Recognition of a Halobacillus DUF1878 protein by a helical minibinder

A leucine near the end of a helix marked the binding site on the target, a DUF1878 family protein from Halobacillus. Two histidines and a tyrosine lay farther back along that helix, and a short loop followed it. The binder had 65 residues. All structures and outcomes described here were computational predictions, untested by experiment.

Target sequence: MEREDSYKDLHFQVHLLLNVKEMKHYPFTQMVIKHGLTEAEYLETIRLFEELEHTYEQDQEDGLIDHSPLLIHFAGMLCYKMPVEATIMAMYEENIHPSLTDRLLKLIRI

Starting binder sequence: MTNKEKLKKLLEDMEENKEELQKLVDKLIKTKEGRQEMIEAAQEGGPEFDEDFAEVLIEILENFQ

Here is the predicted structure of the unmutated complex.
Amino acid sequence: MEREDSYKDLHFQVHLLLNVKEMKHYPFTQMVIKHGLTEAEYLETIRLFEELEHTYEQDQEDGLIDHSPLLIHFAGMLCYKMPVEATIMAMYEENIHPSLTDRLLKLIRI
Amino acid sequence: MTNKEKLKKLLEDMEENKEELQKLVDKLIKTKEGRQEMIEAAQEGGPEFDEDFAEVLIEILENFQ
Repeated sequence: MEREDSYKDLHFQVHLLLNVKEMKHYPFTQMVIKHGLTEAEYLETIRLFEELEHTYEQDQEDGLIDHSPLLIHFAGMLCYKMPVEATIMAMYEENIHPSLTDRLLKLIRI
Repeated sequence: MTNKEKLKKLLEDMEENKEELQKLVDKLIKTKEGRQEMIEAAQEGGPEFDEDFAEVLIEILENFQ
């Protein structure tokens, strides 16, 4: 199980790289590859983004004005291999969940 | 044609050659010799190779070994 599982993540990382035409336009994807996220870690990160986007949309519909819990949740659940502020900036530059990432960027700048 | 030369040719147009490229990559990453051929192909490059792409590919392959 161990040897075949280790090649699975290399396979994932190389195939992710093959889908990127210009690395400078994909800073989040570049971070995933360079920090060596496994496919499982990558998918959990994507699910985290989707969950927080949904929460943000719901909080706005409910009239919530304090969104600092979103940043706390993001920072607490983000894969340990991914620096929090750099990841948010990379998401913003790659246009991943732009409404959520714009909010998160404003929260870290205060 | 060697696997290295075939890989270099397929990388010249990754979108057109995507399926064949993926199959060759799947074959090569399974062995130390295949991974070394991939590193050499990226190092040799060509006028159409993205230098940043080549650098990242070499790095993840070398770190795996």

The starting design met the target mainly through its second and fourth helices. Each variant was built on, and compared with, the best design so far, called the baseline. All mutations were in the binder.

The first variant combined Met14→Arg and Ile60→Leu. Met14, in a binder loop, had rested against target Leu18, and Ile60, in the fourth helix, against target Gln13, Val14 and Ile33. Once these mutations were introduced, the design became a much tighter binder in the prediction, and it was taken as the baseline. Arg14 kept the Leu18 contact and added hydrogen bonds to the target backbone at Leu18 and Val20, while Leu60 kept the same partners. Arginine suits the exposed carbonyls at a helix end, although the gain could not be assigned to either mutation alone.

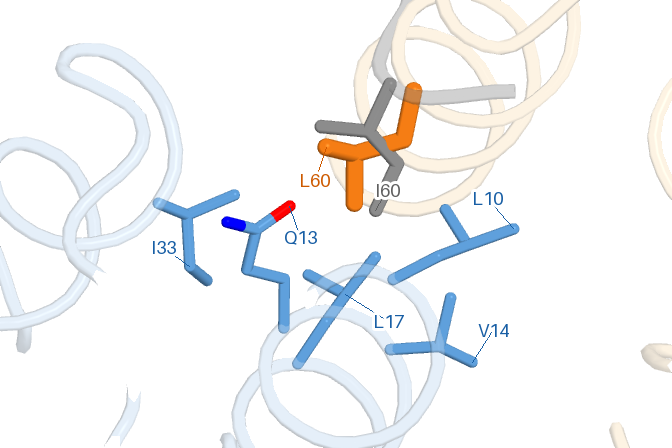
Ile60→Leu is shown with target Gln13, Val14 and Ile33, the old side chain in gray, the new in orange and target residues in blue. Here and below, any dashes link polar atoms that lie close in one sampled model; some don't hold up in repeat predictions, and the text doesn't count them.

Ile29→Ala and Lys30→Ala shortened neighbors in the second helix. Ile29 had lain against target Leu10, His11 and Val14, whereas Lys30 had only grazed target Tyr7. In this variant, predicted recognition of the target was far poorer, and the baseline stood. Ala30 made a backbone hydrogen bond to Tyr7, but Ala29 scarcely reached Tyr7 and Leu10. The lost nonpolar bulk at position 29 was the likelier cause.

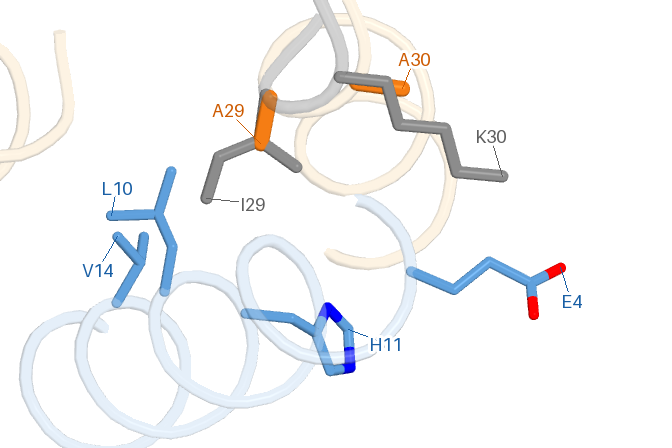
Ile29→Ala and Lys30→Ala are shown with target Leu10, His11 and Val14.

Next came Gln22→Thr and Gly46→Ala. Gln22 had touched and hydrogen-bonded to target His15; Gly46, in the third helix, had no lasting target contact. Following these mutations, the binder was predicted to bind more strongly, and both were kept. Thr22 leaned on His15 without the hydrogen bond, and Ala46 stayed clear of the target. Binder Phe53 gained target Met23, while binder Ile29 lost target His11. Alanine may have steadied its helix, but the contacts offered no clear explanation.

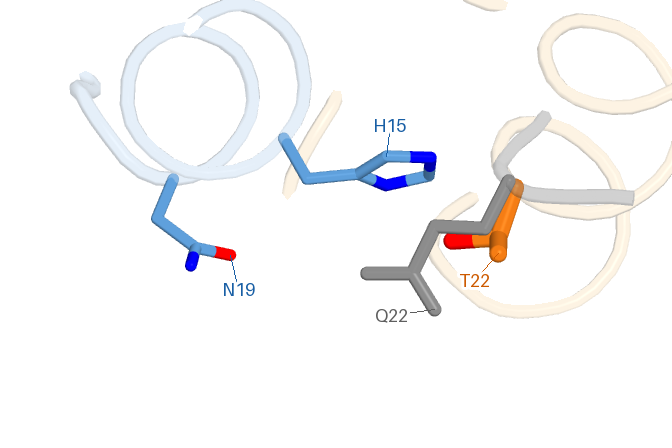
Gln22→Thr is shown with target His15 and Asn19.

Lys6→Arg and Asp52→Glu each preserved a charge. Lys6, in the first helix, had no regular partner on the target, and Asp52, in the fourth, had adjoined target Met23. One would expect this variant to bind about as tightly as the baseline, which was retained. Arg6 remained out of contact, while the longer Glu52 kept Met23 and hydrogen-bonded to target Gln30. A bond exposed to water may do little more than repay the cost of displacing that water.

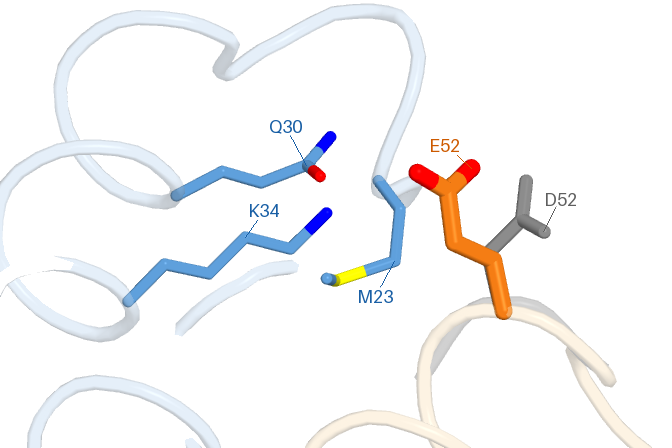
Asp52→Glu is shown with target Met23, Gln30 and Lys34.

Arg14→Gln was paired with Lys18→Glu. In the baseline, Arg14 had touched target Leu18 and bonded to the backbone of target Val20 and Lys21, and binder Lys18 had hydrogen-bonded to target Asn19. With these mutations, the design became a much weaker predicted binder and was set aside. It could not be placed reliably on the target, so its contacts were unknown. Removing positive side chains near the target's helix end, and adding a negative one, plausibly spoiled the polar match.

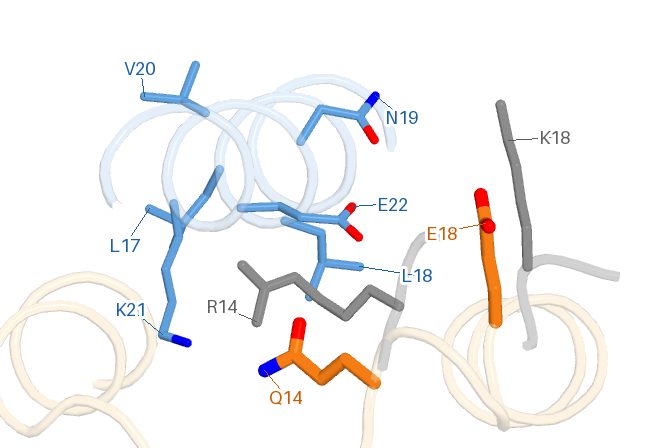
Arg14→Gln and Lys18→Glu are shown with target Leu18, Asn19, Val20 and Lys21.

Arg14→Met restored the starting residue in place of the arginine that bonded to the target loop, and Thr22→Asp replaced a contact with target His15. In this variant, computed recognition was much poorer, and neither mutation was kept. No dependable complex emerged. Methionine cannot make arginine's hydrogen bonds, but the starting design had docked with it, so aspartate, charged and a poor helix former, may have shared the blame.

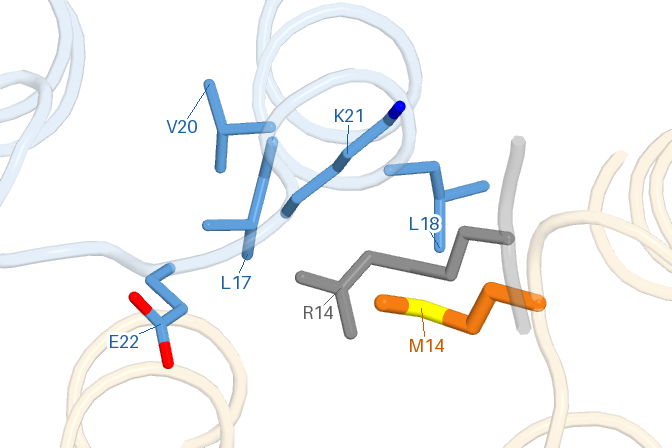
Arg14→Met is shown with target Leu18, Val20 and Lys21.

Leu11→Trp enlarged a first-helix residue that had just brushed target Leu18, and Leu60→Ile reverted the residue beside target Gln13, Val14 and Ile33. Following these mutations, the binder was predicted to bind far more weakly, leaving the baseline in place. Both new residues had the same partners as the old, though binder Phe53 lost target Met23 and binder Ile29 regained target His11. Tryptophan may have crowded the binder's own helices, or leucine may fit position 60 better; the contacts did not settle the matter.

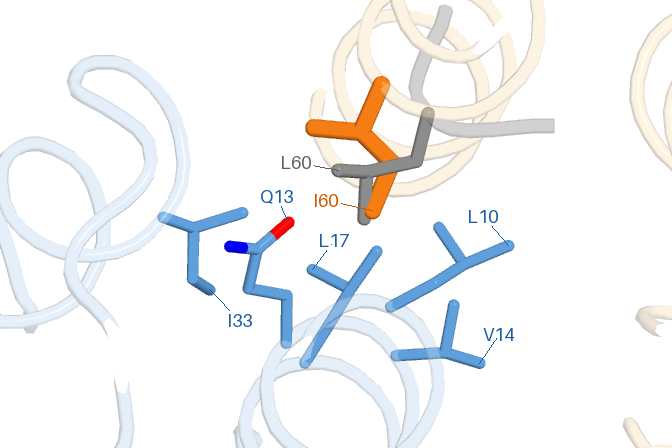
Leu60→Ile is shown with target Gln13, Val14 and Ile33.

Leu11→Phe, at the same marginal contact with target Leu18, accompanied Leu61→Val, where leucine had rested on target Leu10. One would expect this variant to bind more weakly than the baseline, and it was dropped. Phe11 hardly reached Leu18, and Val61 fell out of contact. As in the tryptophan variant, binder Phe53 lost Met23 and Ile29 regained His11. Valine was probably too short, and an aromatic ring at position 11 may again have shifted the helices.

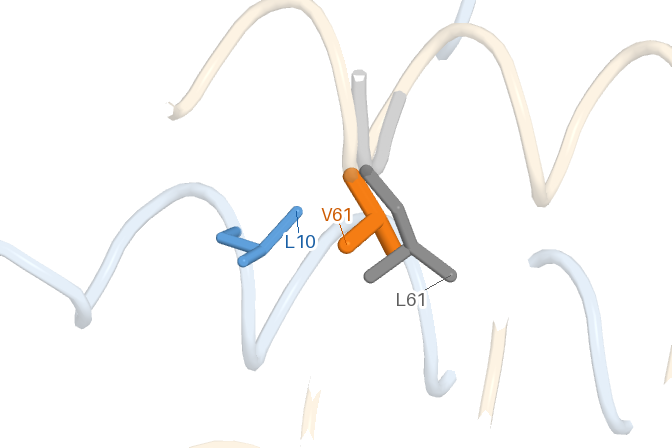
Leu61→Val is shown with target Leu10.

Lys18→His altered the binder's hydrogen-bond partner for target Asn19, and Val25→Gln a residue lying against target Leu18. Once both were introduced, the design became a weaker binder in the model and was not pursued. Binder His18 kept the bond and touched Leu18, and Gln25 reached target Val14 as well as Leu18. Farther along, the binder made new contacts with target Tyr7 and His11, but Thr22 and Asp26 lost target His15, and Ile29 lost Val14. A polar amide on this nonpolar patch may have displaced the second helix.

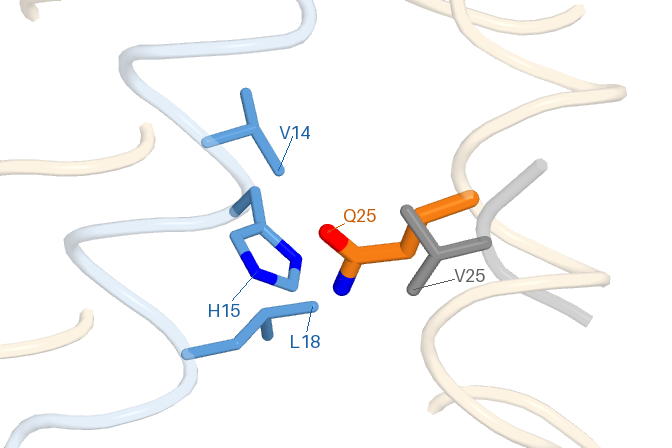
Val25→Gln is shown with target Val14, His15 and Leu18.

Asp26→His and Phe64→Val lay on different helices. Asp26 had hydrogen-bonded to target His11 and His15, and Phe64 had covered target Ser6, Tyr7 and Leu10. In this variant, predicted recognition was poorer, so the baseline was unchanged. His26 bonded only to His11, and Val64 touched only Leu10. Binder Thr22 also lost His15, and Leu60 lost target Val14. Giving up either the bridging carboxylate or the broad ring could have accounted for the decline.

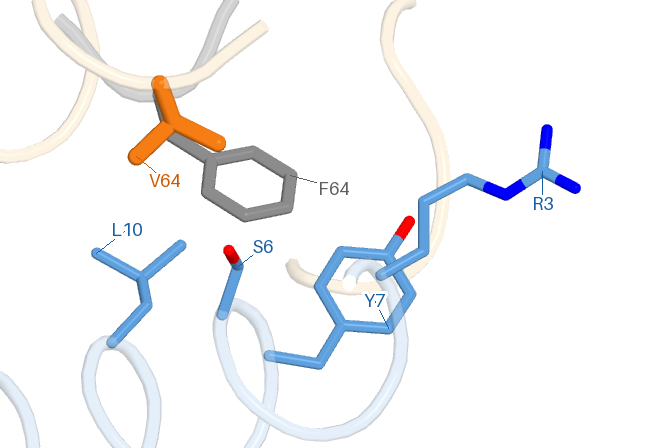
Phe64→Val is shown with target Ser6, Tyr7 and Leu10.

Phe64→Val was also combined with Phe53→Tyr, which added a hydroxyl to a ring seated against target Leu17, Leu18 and Met23. Following these mutations, the binder was expected to bind more weakly, and both were discarded. Tyr53 hydrogen-bonded to the backbone of Leu17 and Leu18 and touched Leu17, Val20 and Met23, but neither it nor binder Arg14 still rested on Leu18. Val64 again reached only Leu10. The new bonds apparently did not offset the lost packing, though tyrosine's own effect was not isolated.

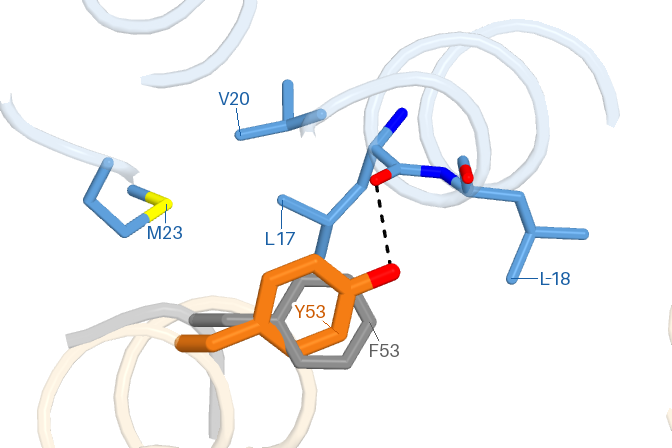
Phe53→Tyr is shown with target Leu17, Leu18, Val20 and Met23.

Lys27→Phe and Lys30→Ala removed charges from the second helix. Lys27 had made no persistent target contact, and Lys30 had skimmed target Tyr7. One would expect this variant to bind more tightly than the baseline, which it replaced. Phe27 stayed off the target and Ala30 remained marginal, yet binder Ile29 regained target His11 and Phe64 gained target Arg3. The benefit was presumably indirect, perhaps a small adjustment of the helices. That Ala30 was tolerated here also pointed to Ile29→Ala as the source of the earlier loss.

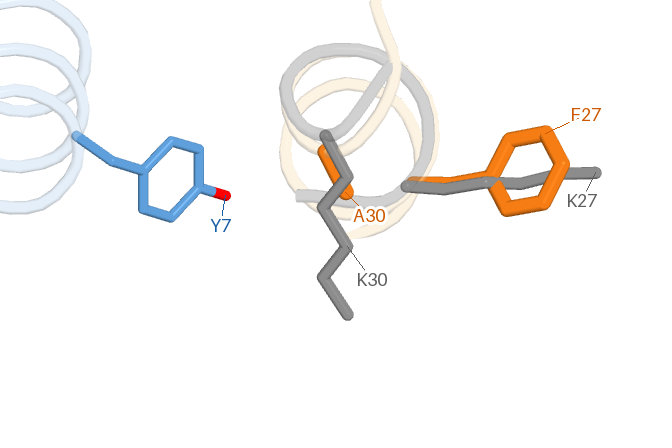
Lys27→Phe and Lys30→Ala are shown with target Tyr7.

Asp52→Phe, beside target Met23, came with Phe64→Ile. Phe64 by then spanned target Arg3, Ser6, Tyr7 and Leu10 and made a backbone hydrogen bond to Arg3. Once these mutations were introduced, the design became a far weaker predicted binder, and the baseline held. Its position on the target was uncertain. Isoleucine, like valine, probably could not cover the ring's footprint, and the added bulk at position 52 may have contributed.

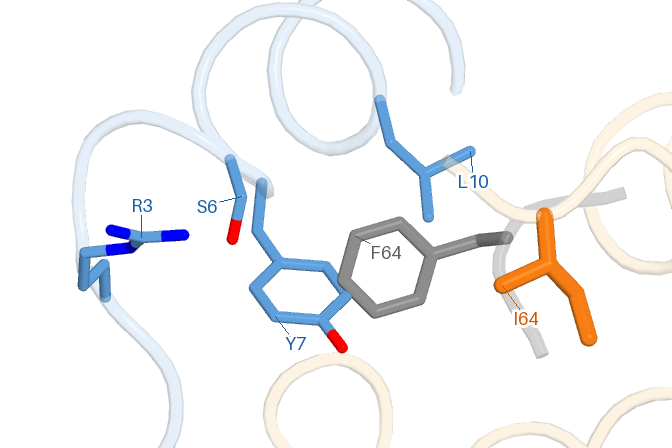
Phe64→Ile is shown with target Arg3, Ser6, Tyr7 and Leu10.

Asp52→Glu, again next to target Met23, was joined by Leu60→Tyr, where leucine had fitted against target Gln13 and Ile33. In this variant, modelled recognition was far poorer, and it was not carried forward. No binding arrangement could be trusted. Since Glu52 had been tolerated earlier, suspicion fell on tyrosine, likely too large for a space that had accommodated leucine and isoleucine.

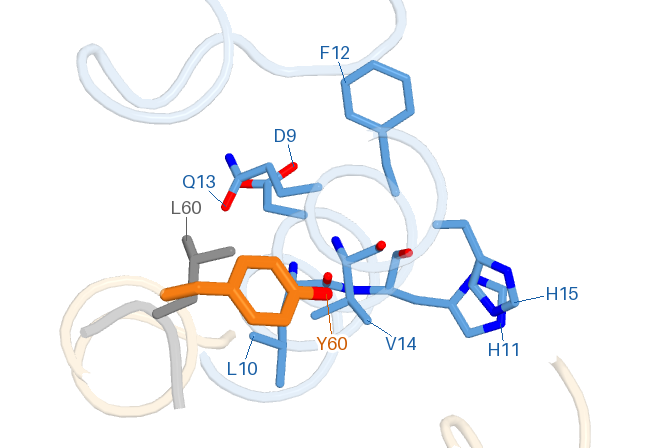
Leu60→Tyr is overlaid on the baseline pose, with target Leu10, Gln13 and Val14.

Val25→Ile enlarged a contact with target Leu18, and Ile29→Arg replaced a side chain nestled among target Tyr7, Leu10, His11 and Val14. Following these mutations, the binder was predicted to bind much more weakly, and neither was retained. The model found no convincing placement. Forcing a long, charged residue into a largely nonpolar space seemed a likelier cause than the extra carbon at position 25.

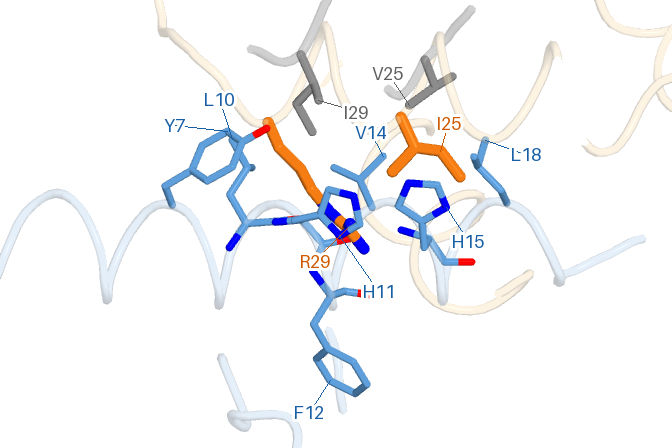
Val25→Ile and Ile29→Arg are overlaid on the baseline pose, with target Tyr7, Leu10, His11, Val14 and Leu18.

Arg14→Pro removed the side chain that touched target Leu18 and bonded to the Val20 and Lys21 backbone, while Ala30→Glu put a charge at the fringe of target Tyr7. One would expect this variant to bind far more weakly than the baseline, which stayed. The complex was too uncertain to yield contacts. Proline donates no hydrogen bonds and constrains a loop, and the result matched the other losses of Arg14, although a role for Glu30 was not excluded.

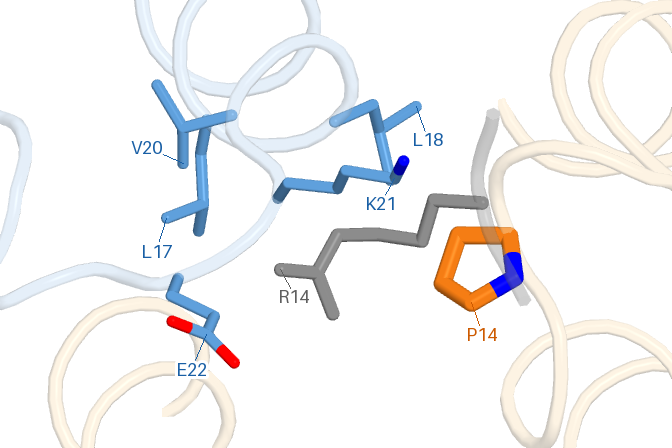
Arg14→Pro is shown with target Leu18, Val20 and Lys21.

Thr22→Asn and Asp26→Thr both faced the target's histidines: Thr22 had leaned on His15, and Asp26 had bridged His11 and His15. With these mutations, the design became a weaker binder in the prediction and was passed over. Asn22 only skirted target His15 and Leu18, and Thr26 touched and bonded to His11 alone. Binder Ala30 settled against target Tyr7, but Phe64 no longer rested on target Arg3. As in the His26 variant, a loosened hold on His15 was a plausible cause.

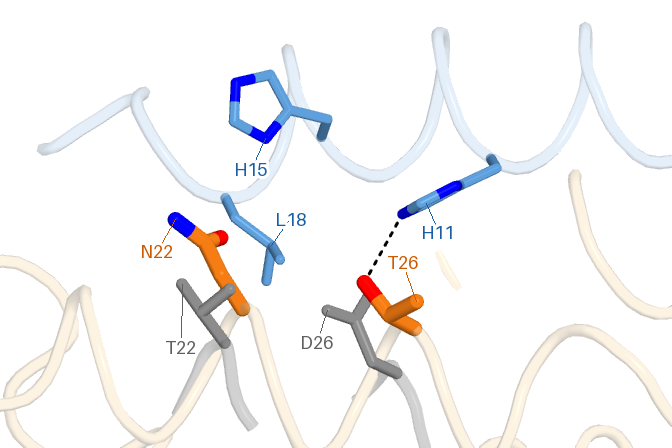
Thr22→Asn and Asp26→Thr are shown with target His11, His15 and Leu18.

The best design overall carried Met14→Arg, Gln22→Thr, Lys27→Phe, Lys30→Ala, Gly46→Ala and Ile60→Leu. It was predicted to bind far better than the starting design, through a confidently modelled interface.

Final binder sequence: MTNKEKLKKLLEDREENKEELTKLVDFLIATKEGRQEMIEAAQEGAPEFDEDFAEVLIELLENFQ

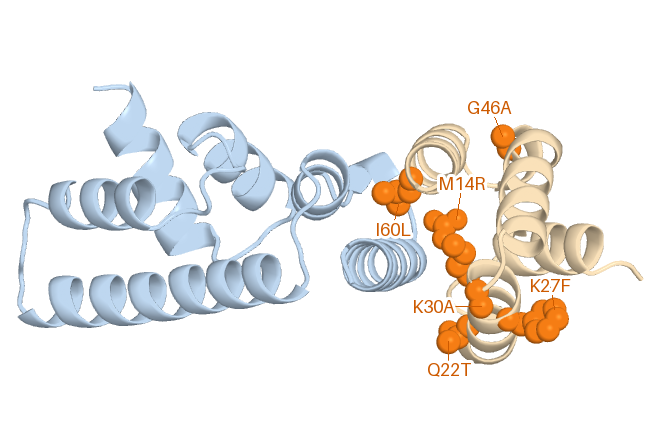
The final complex is shown with the target in pale blue, the binder in pale orange and side chains differing from the start as orange spheres.

The predictions favored a binder that covered the target's nonpolar stripe of Leu10, Val14, Leu17 and Leu18 with closely fitting side chains. These were aliphatic at binder Leu21, Val25, Ile29, Val56, Leu57, Leu60 and Leu61, flanked by Phe53 near target Met23 and Phe64 across target Tyr7. The favored polar contacts were binder Arg14 to the target loop's backbone, Asp26 to target His11 and His15, and a compact Thr22 against His15. Binder Glu15 formed a salt bridge with target Lys21, though it was never varied.

Because mutations came in pairs, individual assignments remained inferences. On that footing, the predictions disfavored replacing binder Arg14 or Asp26, shrinking positions 29, 61 or 64, placing polar or charged groups at 25 or 29, and putting aromatic rings at 11 or 60. Added hydrogen bonds did not by themselves improve predicted binding, and the best design was one that kept the nonpolar surface well covered.